# Nanobody substitutions against an NADP-dependent 3-hydroxy acid dehydrogenase

The starting design was a 126-residue nanobody modelled against an NADP-dependent 3-hydroxy acid dehydrogenase from Actinomycetes.

Target: MTDGWVVVTGASSGIGQAVAKRFLDNGHRVALLARRAERFAGLANDFGTDRVRTLAVDVRDRSAVESAFDALDEIGVLVNNAGLSLGLGPLDEGDPDAWRTMLDTNVAGLLTCTHAVLPRMRKAEAGHVINIGSLAAEYAFYGGNVYAATKAFVHHLSANLRADIQGSGIRVTCVAPGMVRSEFALVRFGGDQDKADALYKGINPLTPGDVADAVLWAYGTPAHVNVNYVELMSVDQPFGLALSRGTQERNTQ

Starting nanobody: QVQLQESGGGLVQAGGSLRLSCAASERFSGRIVVGWFRQGPGKEREFAAAIYWISGITYYADSVKGRFTISRDNDKNTVYLQMNSLKPDDTAVYYCAAARDRANKSPDDPNNYDYWGQGTQVTVSS

Predicted starting complex, target first:
Amino acid sequence: MTDGWVVVTGASSGIGQAVAKRFLDNGHRVALLARRAERFAGLANDFGTDRVRTLAVDVRDRSAVESAFDALDEIGVLVNNAGLSLGLGPLDEGDPDAWRTMLDTNVAGLLTCTHAVLPRMRKAEAGHVINIGSLAAEYAFYGGNVYAATKAFVHHLSANLRADIQGSGIRVTCVAPGMVRSEFALVRFGGDQDKADALYKGINPLTPGDVADAVLWAYGTPAHVNVNYVELMSVDQPFGLALSRGTQERNTQ
Amino acid sequence: QVQLQESGGGLVQAGGSLRLSCAASERFSGRIVVGWFRQGPGKEREFAAAIYWISGITYYADSVKGRFTISRDNDKNTVYLQMNSLKPDDTAVYYCAAARDRANKSPDDPNNYDYWGQGTQVTVSS
Repeated sequence: MTDGWVVVTGASSGIGQAVAKRFLDNGHRVALLARRAERFAGLANDFGTDRVRTLAVDVRDRSAVESAFDALDEIGVLVNNAGLSLGLGPLDEGDPDAWRTMLDTNVAGLLTCTHAVLPRMRKAEAGHVINIGSLAAEYAFYGGNVYAATKAFVHHLSANLRADIQGSGIRVTCVAPGMVRSEFALVRFGGDQDKADALYKGINPLTPGDVADAVLWAYGTPAHVNVNYVELMSVDQPFGLALSRGTQERNTQ
Repeated sequence: QVQLQESGGGLVQAGGSLRLSCAASERFSGRIVVGWFRQGPGKEREFAAAIYWISGITYYADSVKGRFTISRDNDKNTVYLQMNSLKPDDTAVYYCAAARDRANKSPDDPNNYDYWGQGTQVTVSS
């Protein structure tokens, strides 16, 4: 007795890989959608090629996404994790090409993947769309601007989609993490572990595994239960950014 | 296809305990509900308990709440029904059943289950 494929977009990221592994560990078969396939050989070796499928596709390429999804016989879960954050400064110093890349990936790519699976999930009268959001959608912070707006789109779309699919047996969940430990910090400092560790000094951020566990928990509820929204943060991360009780310097989260 | 086999039935005095087991021929995976149903003499088959495989969430008929406990063992691919404080009214053939978890299908309706075991007799003497 086997469920349909679990499609994970942005599967080469830390969160994407952790989610994929959690679904594989729970007996699912996973289709890993990413632009490059070389990071997935280990999963395919560990779980078998009948359970791990690699789809070398950019979510910005609508026809490629549709063709890749057509190659899957049944899709039970879509995890929309593909996304990126470009730029660290205020809007007036931003790069419009980077804005376009974020809009095309975080917004349009998510819509493309979601639109491709919904008719099939309606026909099956079952399915689960899980969108990886962000605290950036809910809390303003310096430099968040376009990235944060794309995540606000994801949060509202997740809620509004519930109305469109009412009565269909399809579930929709938004999982919104705060700061998640990323190997990007190590790359930023040229492999210097001490400098990368200093970025997280004094805090214990979420891991990709923490986010994946939240995803699996929301998925694992009985089919009539819809977990609408899960927000999770490290206990070390302040709640409610941009608090100015007098003059203070802002964290770069 | 999945084949289910119950065991652990037998004769027990009122107030006693039994543990039923349901083994599957293949590993359960994905969104599966496993249920225990029972059919007493001259009665219709009725729901006793169910467990959602992934979450471990359990569901009980009112008539067995507090006395029966359903559980699972992932490593042995087995579901158990621990039956305590047994009453003569618990006398029945007990069936294990399995199905895909679907939003429009309640776990307490036997018509929603695709696979059934052959049953094991439980007799509770007064």

Residues are numbered sequentially along each chain, without an antibody scheme. CDR1 lay against the target's N-terminus and Asn26–Gly27, with its Arg31 reaching target Tyr219 and Thr221. CDR2 covered the target's helix end and loop at Tyr219–Pro222, while CDR3 touched Pro222–His224, Ala124 and the N-terminus.

All structures and effects on binding came from computation rather than experiment. Each design was compared with the parent, the best design up to that point. Substituted positions are always the nanobody's.

## 1. Asn104→Ser

Asn104, in CDR3, had no persistent contact with the target. With serine there, predicted binding was essentially unchanged, and the parent was kept. Ser104 also made no lasting contact, which probably explained the indifference.

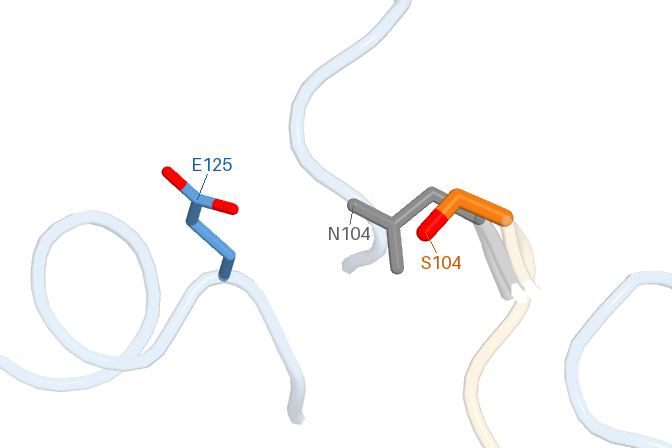
Asn104→Ser near target Glu125, with the old side chain gray, the new one orange and target residues blue. The close-ups each come from a single predicted structure, whose polar contacts are dashed; the text counts only contacts that most of the models share.

## 2. Asp101→Ser and Pro107→Val

In CDR3, Asp101 packed against target Pro222 and Ala223 and hydrogen-bonded to the Ala223 backbone, whereas Pro107 had no stable contact. The design underperformed severely in silico and was dropped. It could not be placed reliably on the target. Serine may have been too short for the hydrogen bond, or losing proline may have loosened the loop.

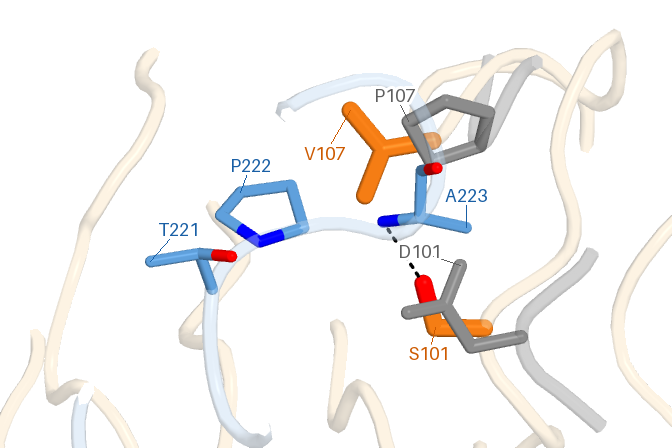
Asp101→Ser and Pro107→Val, with target Thr221, Pro222 and Ala223.

## 3. Ile32→Phe and Arg100→Asn

Ile32 in CDR1 and Arg100 in CDR3 both touched target Met1. Arg100 also formed a hydrogen bond to the target's Thr2 backbone and a salt bridge with its Glu74. Predicted binding was reduced, so the parent stayed. Phe32 still met Met1, but the short, neutral Asn100 only grazed it. Losing arginine's polar contacts was a plausible cause, although neither substitution was tested alone.

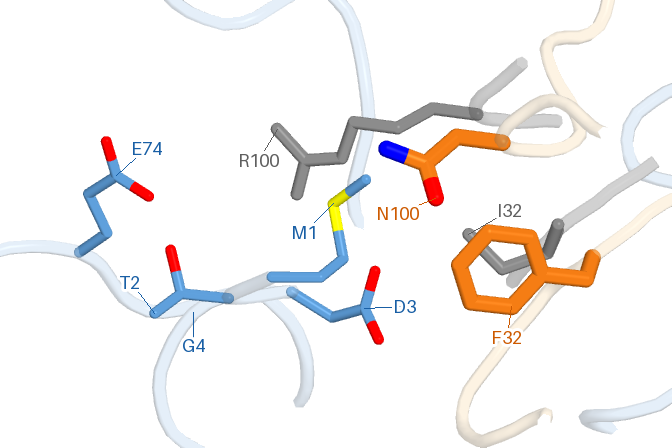
Arg100→Asn and Ile32→Phe, with target Met1, Thr2, Asp3 and Glu74.

## 4. Ser55→Thr

Ser55, in CDR2, only brushed target Gly220. The threonine design performed about as well as the parent in silico and was not adopted. Thr55 settled against Gly220, and small packing gains appeared elsewhere, but nanobody Arg102 lost its hydrogen bond to the target's Ala124 backbone. These changes may have cancelled.

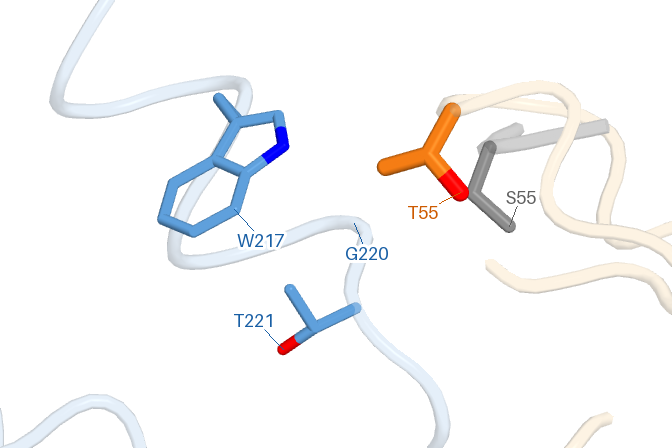
Ser55→Thr, with target Trp217, Gly220 and Thr221.

## 5. Ile32→Leu and Ile57→Trp

Ile32 rested on target Met1, and Ile57, in CDR2, on target Pro222. This design outperformed the parent in silico, and both substitutions were carried forward. Leu32 kept the Met1 contact, while Trp57 covered Thr221 as well as Pro222. Broad aromatic rings pack well against proline, making tryptophan the likelier contributor, though this pairing could not establish that.

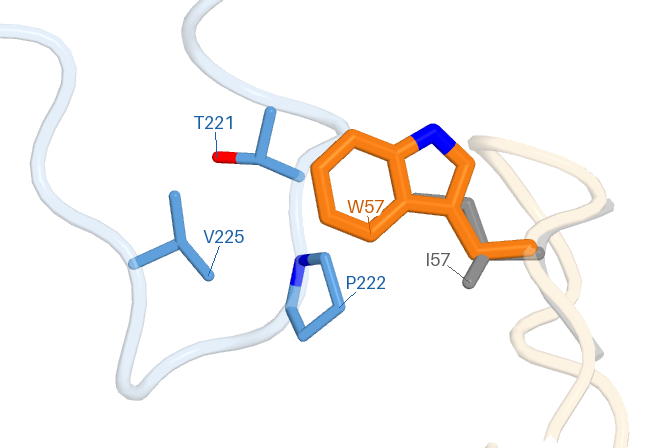
Ile57→Trp, with target Thr221, Pro222 and Val225.

## 6. Gly30→Leu and Asp114→Glu

Gly30, in CDR1, shared a backbone hydrogen bond with target Asn26, and Asp114, in CDR3, had no consistent partner. Predicted binding was improved, and this design became the parent.

Leu30 packed against target Asp3, Gly27 and His28, and its backbone now bonded to Asp3. Nanobody Ser29 also gained a hydrogen bond to Asp3, while Arg31 lost one. Leu32 left target Met1, and Ile54 left target Tyr219. Since Glu114 remained unengaged, the gain probably came from leucine filling space that glycine had left empty.

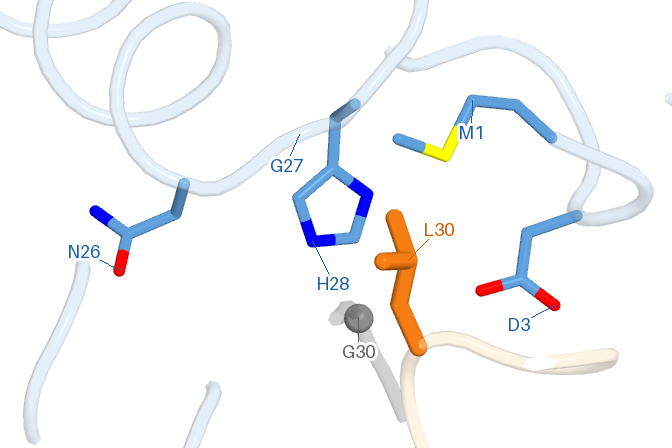
Gly30→Leu, with target Asp3, Asn26, Gly27 and His28.

## 7. Tyr52→Ser and Trp57→Phe

Both CDR2 residues lay against target Pro222, and in this parent Trp57 also reached Val225. By the model, the new design was far less likely to bind, and it was discarded. No dependable binding position emerged. Removing one ring and shrinking the other probably uncovered the proline, but their separate effects were unknown.

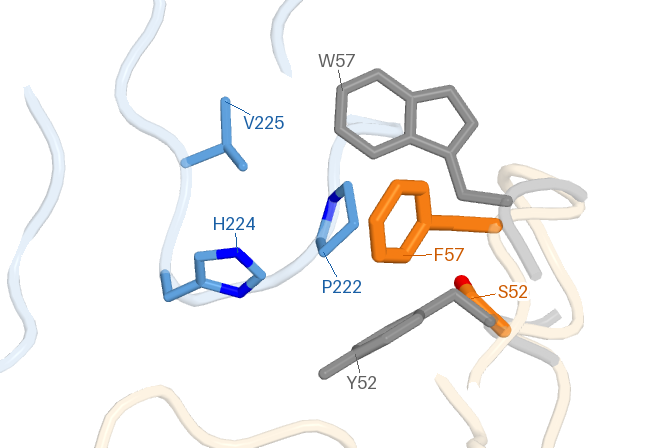
Trp57→Phe and Tyr52→Ser, with target Pro222, His224 and Val225.

## 8. Leu30→Asn and Arg31→Gly

Leu30 occupied the target's Asp3–Gly27–His28 patch. Arg31 packed on target Tyr219 and hydrogen-bonded to the Tyr219 and Thr221 backbones, despite the like charge of target Arg171 nearby. Predicted binding fell sharply, leaving the parent in place. The model found no convincing complex. A polar residue at 30 and no side chain at 31 plausibly weakened CDR1's hold on both patches.

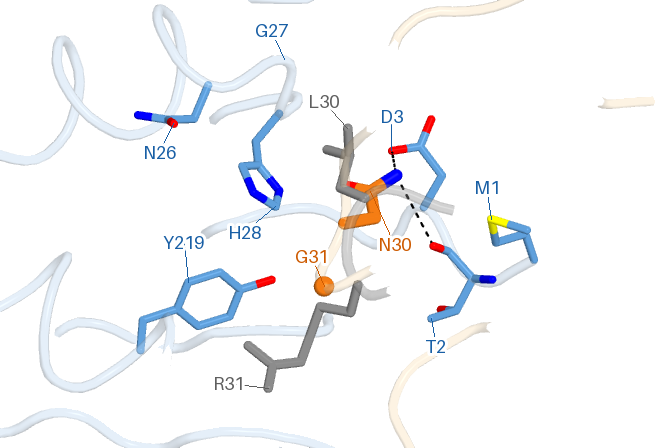
Leu30→Asn and Arg31→Gly, with target Asp3, Gly27, His28 and Tyr219.

## 9. Leu30→Gly and Trp57→Ile

These substitutions restored the starting residues where Leu30 touched target Asp3, Gly27 and His28, and Trp57 touched target Pro222 and Val225. The design underperformed by a wide margin in silico and was set aside. Gly30 returned to its backbone bond with Asn26, nanobody Ser29 lost Asp3, and Ile57 reached only Pro222. Renewed contacts with target Met1 evidently did not compensate for the smaller side chains.

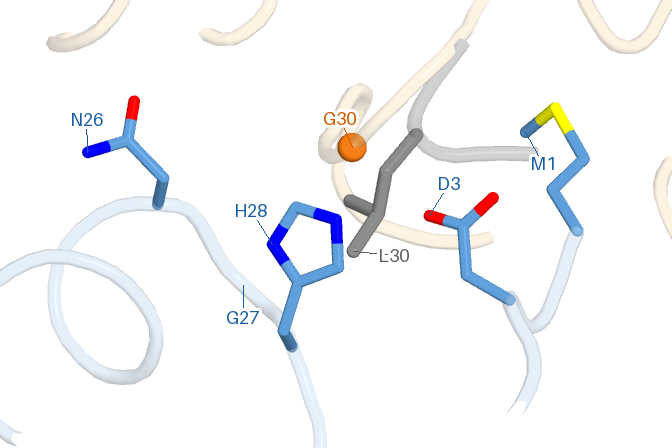
Leu30→Gly, with target Asp3, Asn26, Gly27 and His28.

## 10. Leu30→Phe and Asp101→Tyr

Leu30 sat against target Asp3, Gly27 and His28, while Asp101 lay on target Pro222 and Ala223, bonding to the latter's backbone. Predicted binding was greatly reduced, and neither substitution was kept. The nanobody's placement became uncertain. Either ring might have crowded its site, and tyrosine was unlikely to reproduce aspartate's hydrogen bond.

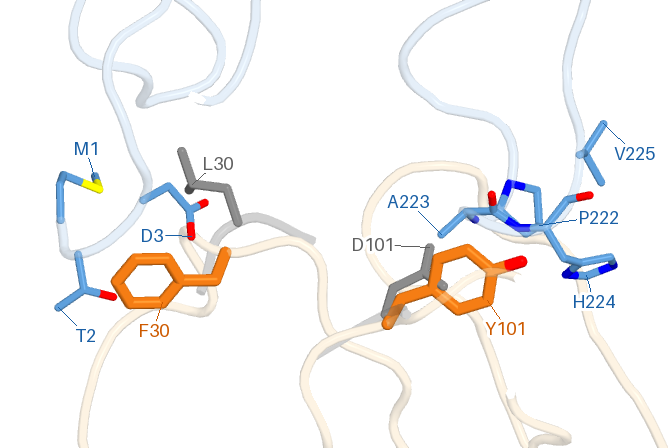
Asp101→Tyr and Leu30→Phe laid onto the parent's pose, with target Asp3, Pro222 and Ala223.

## 11. Asp101→Ser and Asn104→His

Asp101 held the target's Ala223 backbone, whereas Asn104 had no regular partner. The model rated this design much less likely to bind, so the parent remained. Again, no reliable complex was obtained. Position 104 had tolerated serine, and design 2 shared Asp101→Ser, so losing aspartate was the likelier cause, although histidine could have contributed.

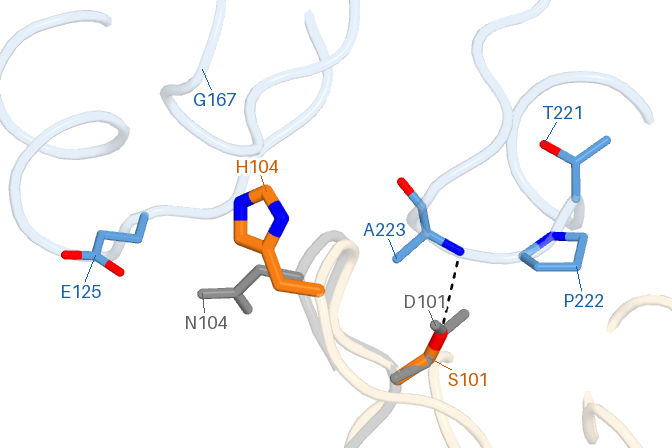
Asp101→Ser and Asn104→His, with target Glu125, Pro222 and Ala223.

## 12. Tyr59→Thr

Tyr59, in CDR2, made only glancing contact with target His224. Its replacement underperformed in silico and was not retained. Thr59 had no persistent target contact, while nanobody Ile54 regained target Tyr219. These small changes did not readily explain the result; the tyrosine may have supported neighboring nanobody residues.

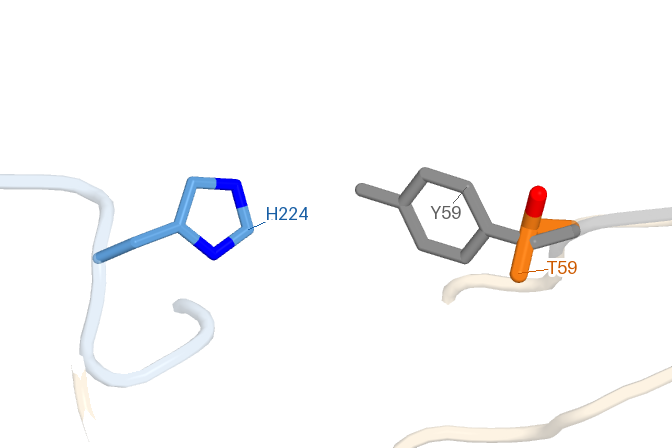
Tyr59→Thr, with target His224.

## 13. Ile54→Pro and Asp101→Ile

Ile54, in CDR2, packed against target Gly220, and Asp101 engaged target Pro222 and Ala223. A large drop in predicted binding followed, and the parent was kept. The model could not settle on a bound arrangement. Isoleucine's side chain cannot form hydrogen bonds, consistent with the other replacements at 101, but proline might also have distorted CDR2.

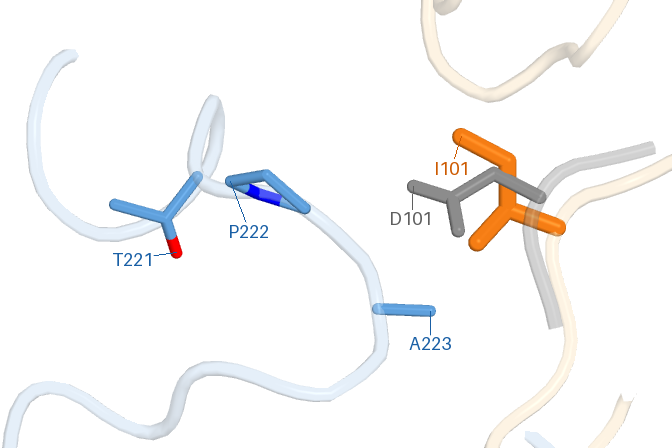
Asp101→Ile, with target Thr221, Pro222 and Ala223.

## 14. Leu30→Gly

Leu30, packed against target Asp3, Gly27 and His28, was this time replaced alone. Predicted binding was reduced, so leucine stayed. Gly30 bonded to the target's Asn26 backbone, and the neighboring contact changes of design 6 were reversed. This isolated a benefit of leucine, probably from its packing and positioning of CDR1. The larger loss in design 9 suggested that Trp57 also contributed.

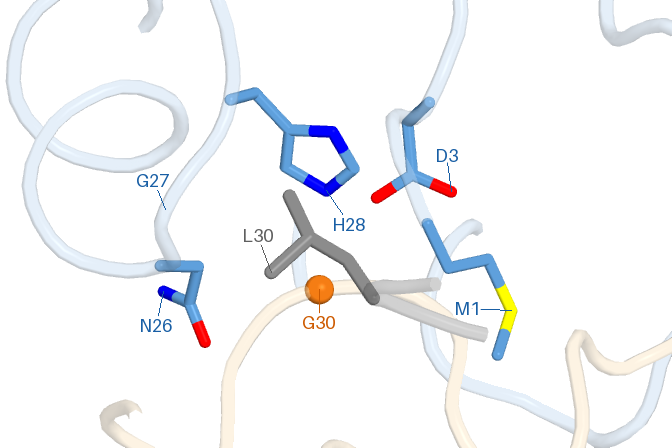
Leu30→Gly, with target Asp3, Asn26, Gly27 and His28.

## 15. Ser55→Leu

In this parent, Ser55 lightly touched target Gly220, Thr221 and Pro222. By the model, the leucine design was more likely to bind, and it replaced the parent. Leu55 packed against target Trp217, Gly220 and Thr221, although nanobody Trp57 lost target Val225. Leucine's longer nonpolar side chain probably helped by reaching Trp217, which threonine had not done in design 4.

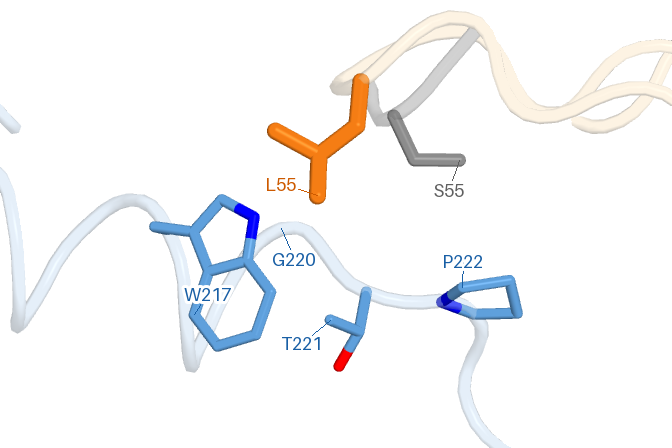
Ser55→Leu, with target Trp217, Gly220, Thr221 and Pro222.

## The resulting design

Design 15 was the best overall, carrying Gly30→Leu, Ile32→Leu, Ser55→Leu, Ile57→Trp and Asp114→Glu. It far outperformed the starting nanobody in silico, and its interface was modelled with confidence.

Final nanobody: QVQLQESGGGLVQAGGSLRLSCAASERFSLRLVVGWFRQGPGKEREFAAAIYWILGWTYYADSVKGRFTISRDNDKNTVYLQMNSLKPDDTAVYYCAAARDRANKSPDDPNNYEYWGQGTQVTVSS

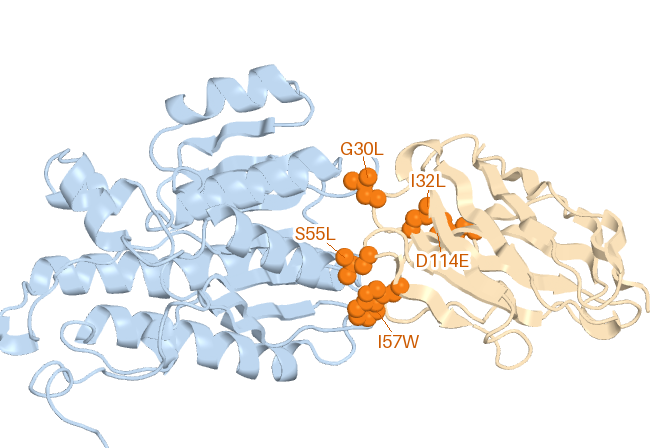
The final complex, with the target pale blue, the nanobody pale orange and side chains that differ from the start as orange spheres.

## What the predictions favored

The predictions favored nonpolar packing on two target patches. Against Asp3, Gly27 and His28, they preferred leucine at nanobody position 30. Along the target's Trp217–Pro222 surface, they preferred leucine at 55 and a broad aromatic at 57, beside the retained Tyr52 and Ile54. Support was most direct for Leu30 and Leu55, each tested alone.

The favored designs also kept polar side chains that bonded to the target's backbone: Arg31 to Tyr219 and Thr221, Asp101 to Ala223, and Arg102 to Ala124. Every design lacking Asp101 had much poorer predicted binding, though each carried a second substitution.

The predictions argued against glycine at 30, shrinking the aromatics around target Pro222, and threonine in place of Tyr59. With less certainty, they discouraged removing Arg31 or Arg100 and placing proline at 54. Positions 104 and 114 made no lasting target contact and showed no clear route to improvement.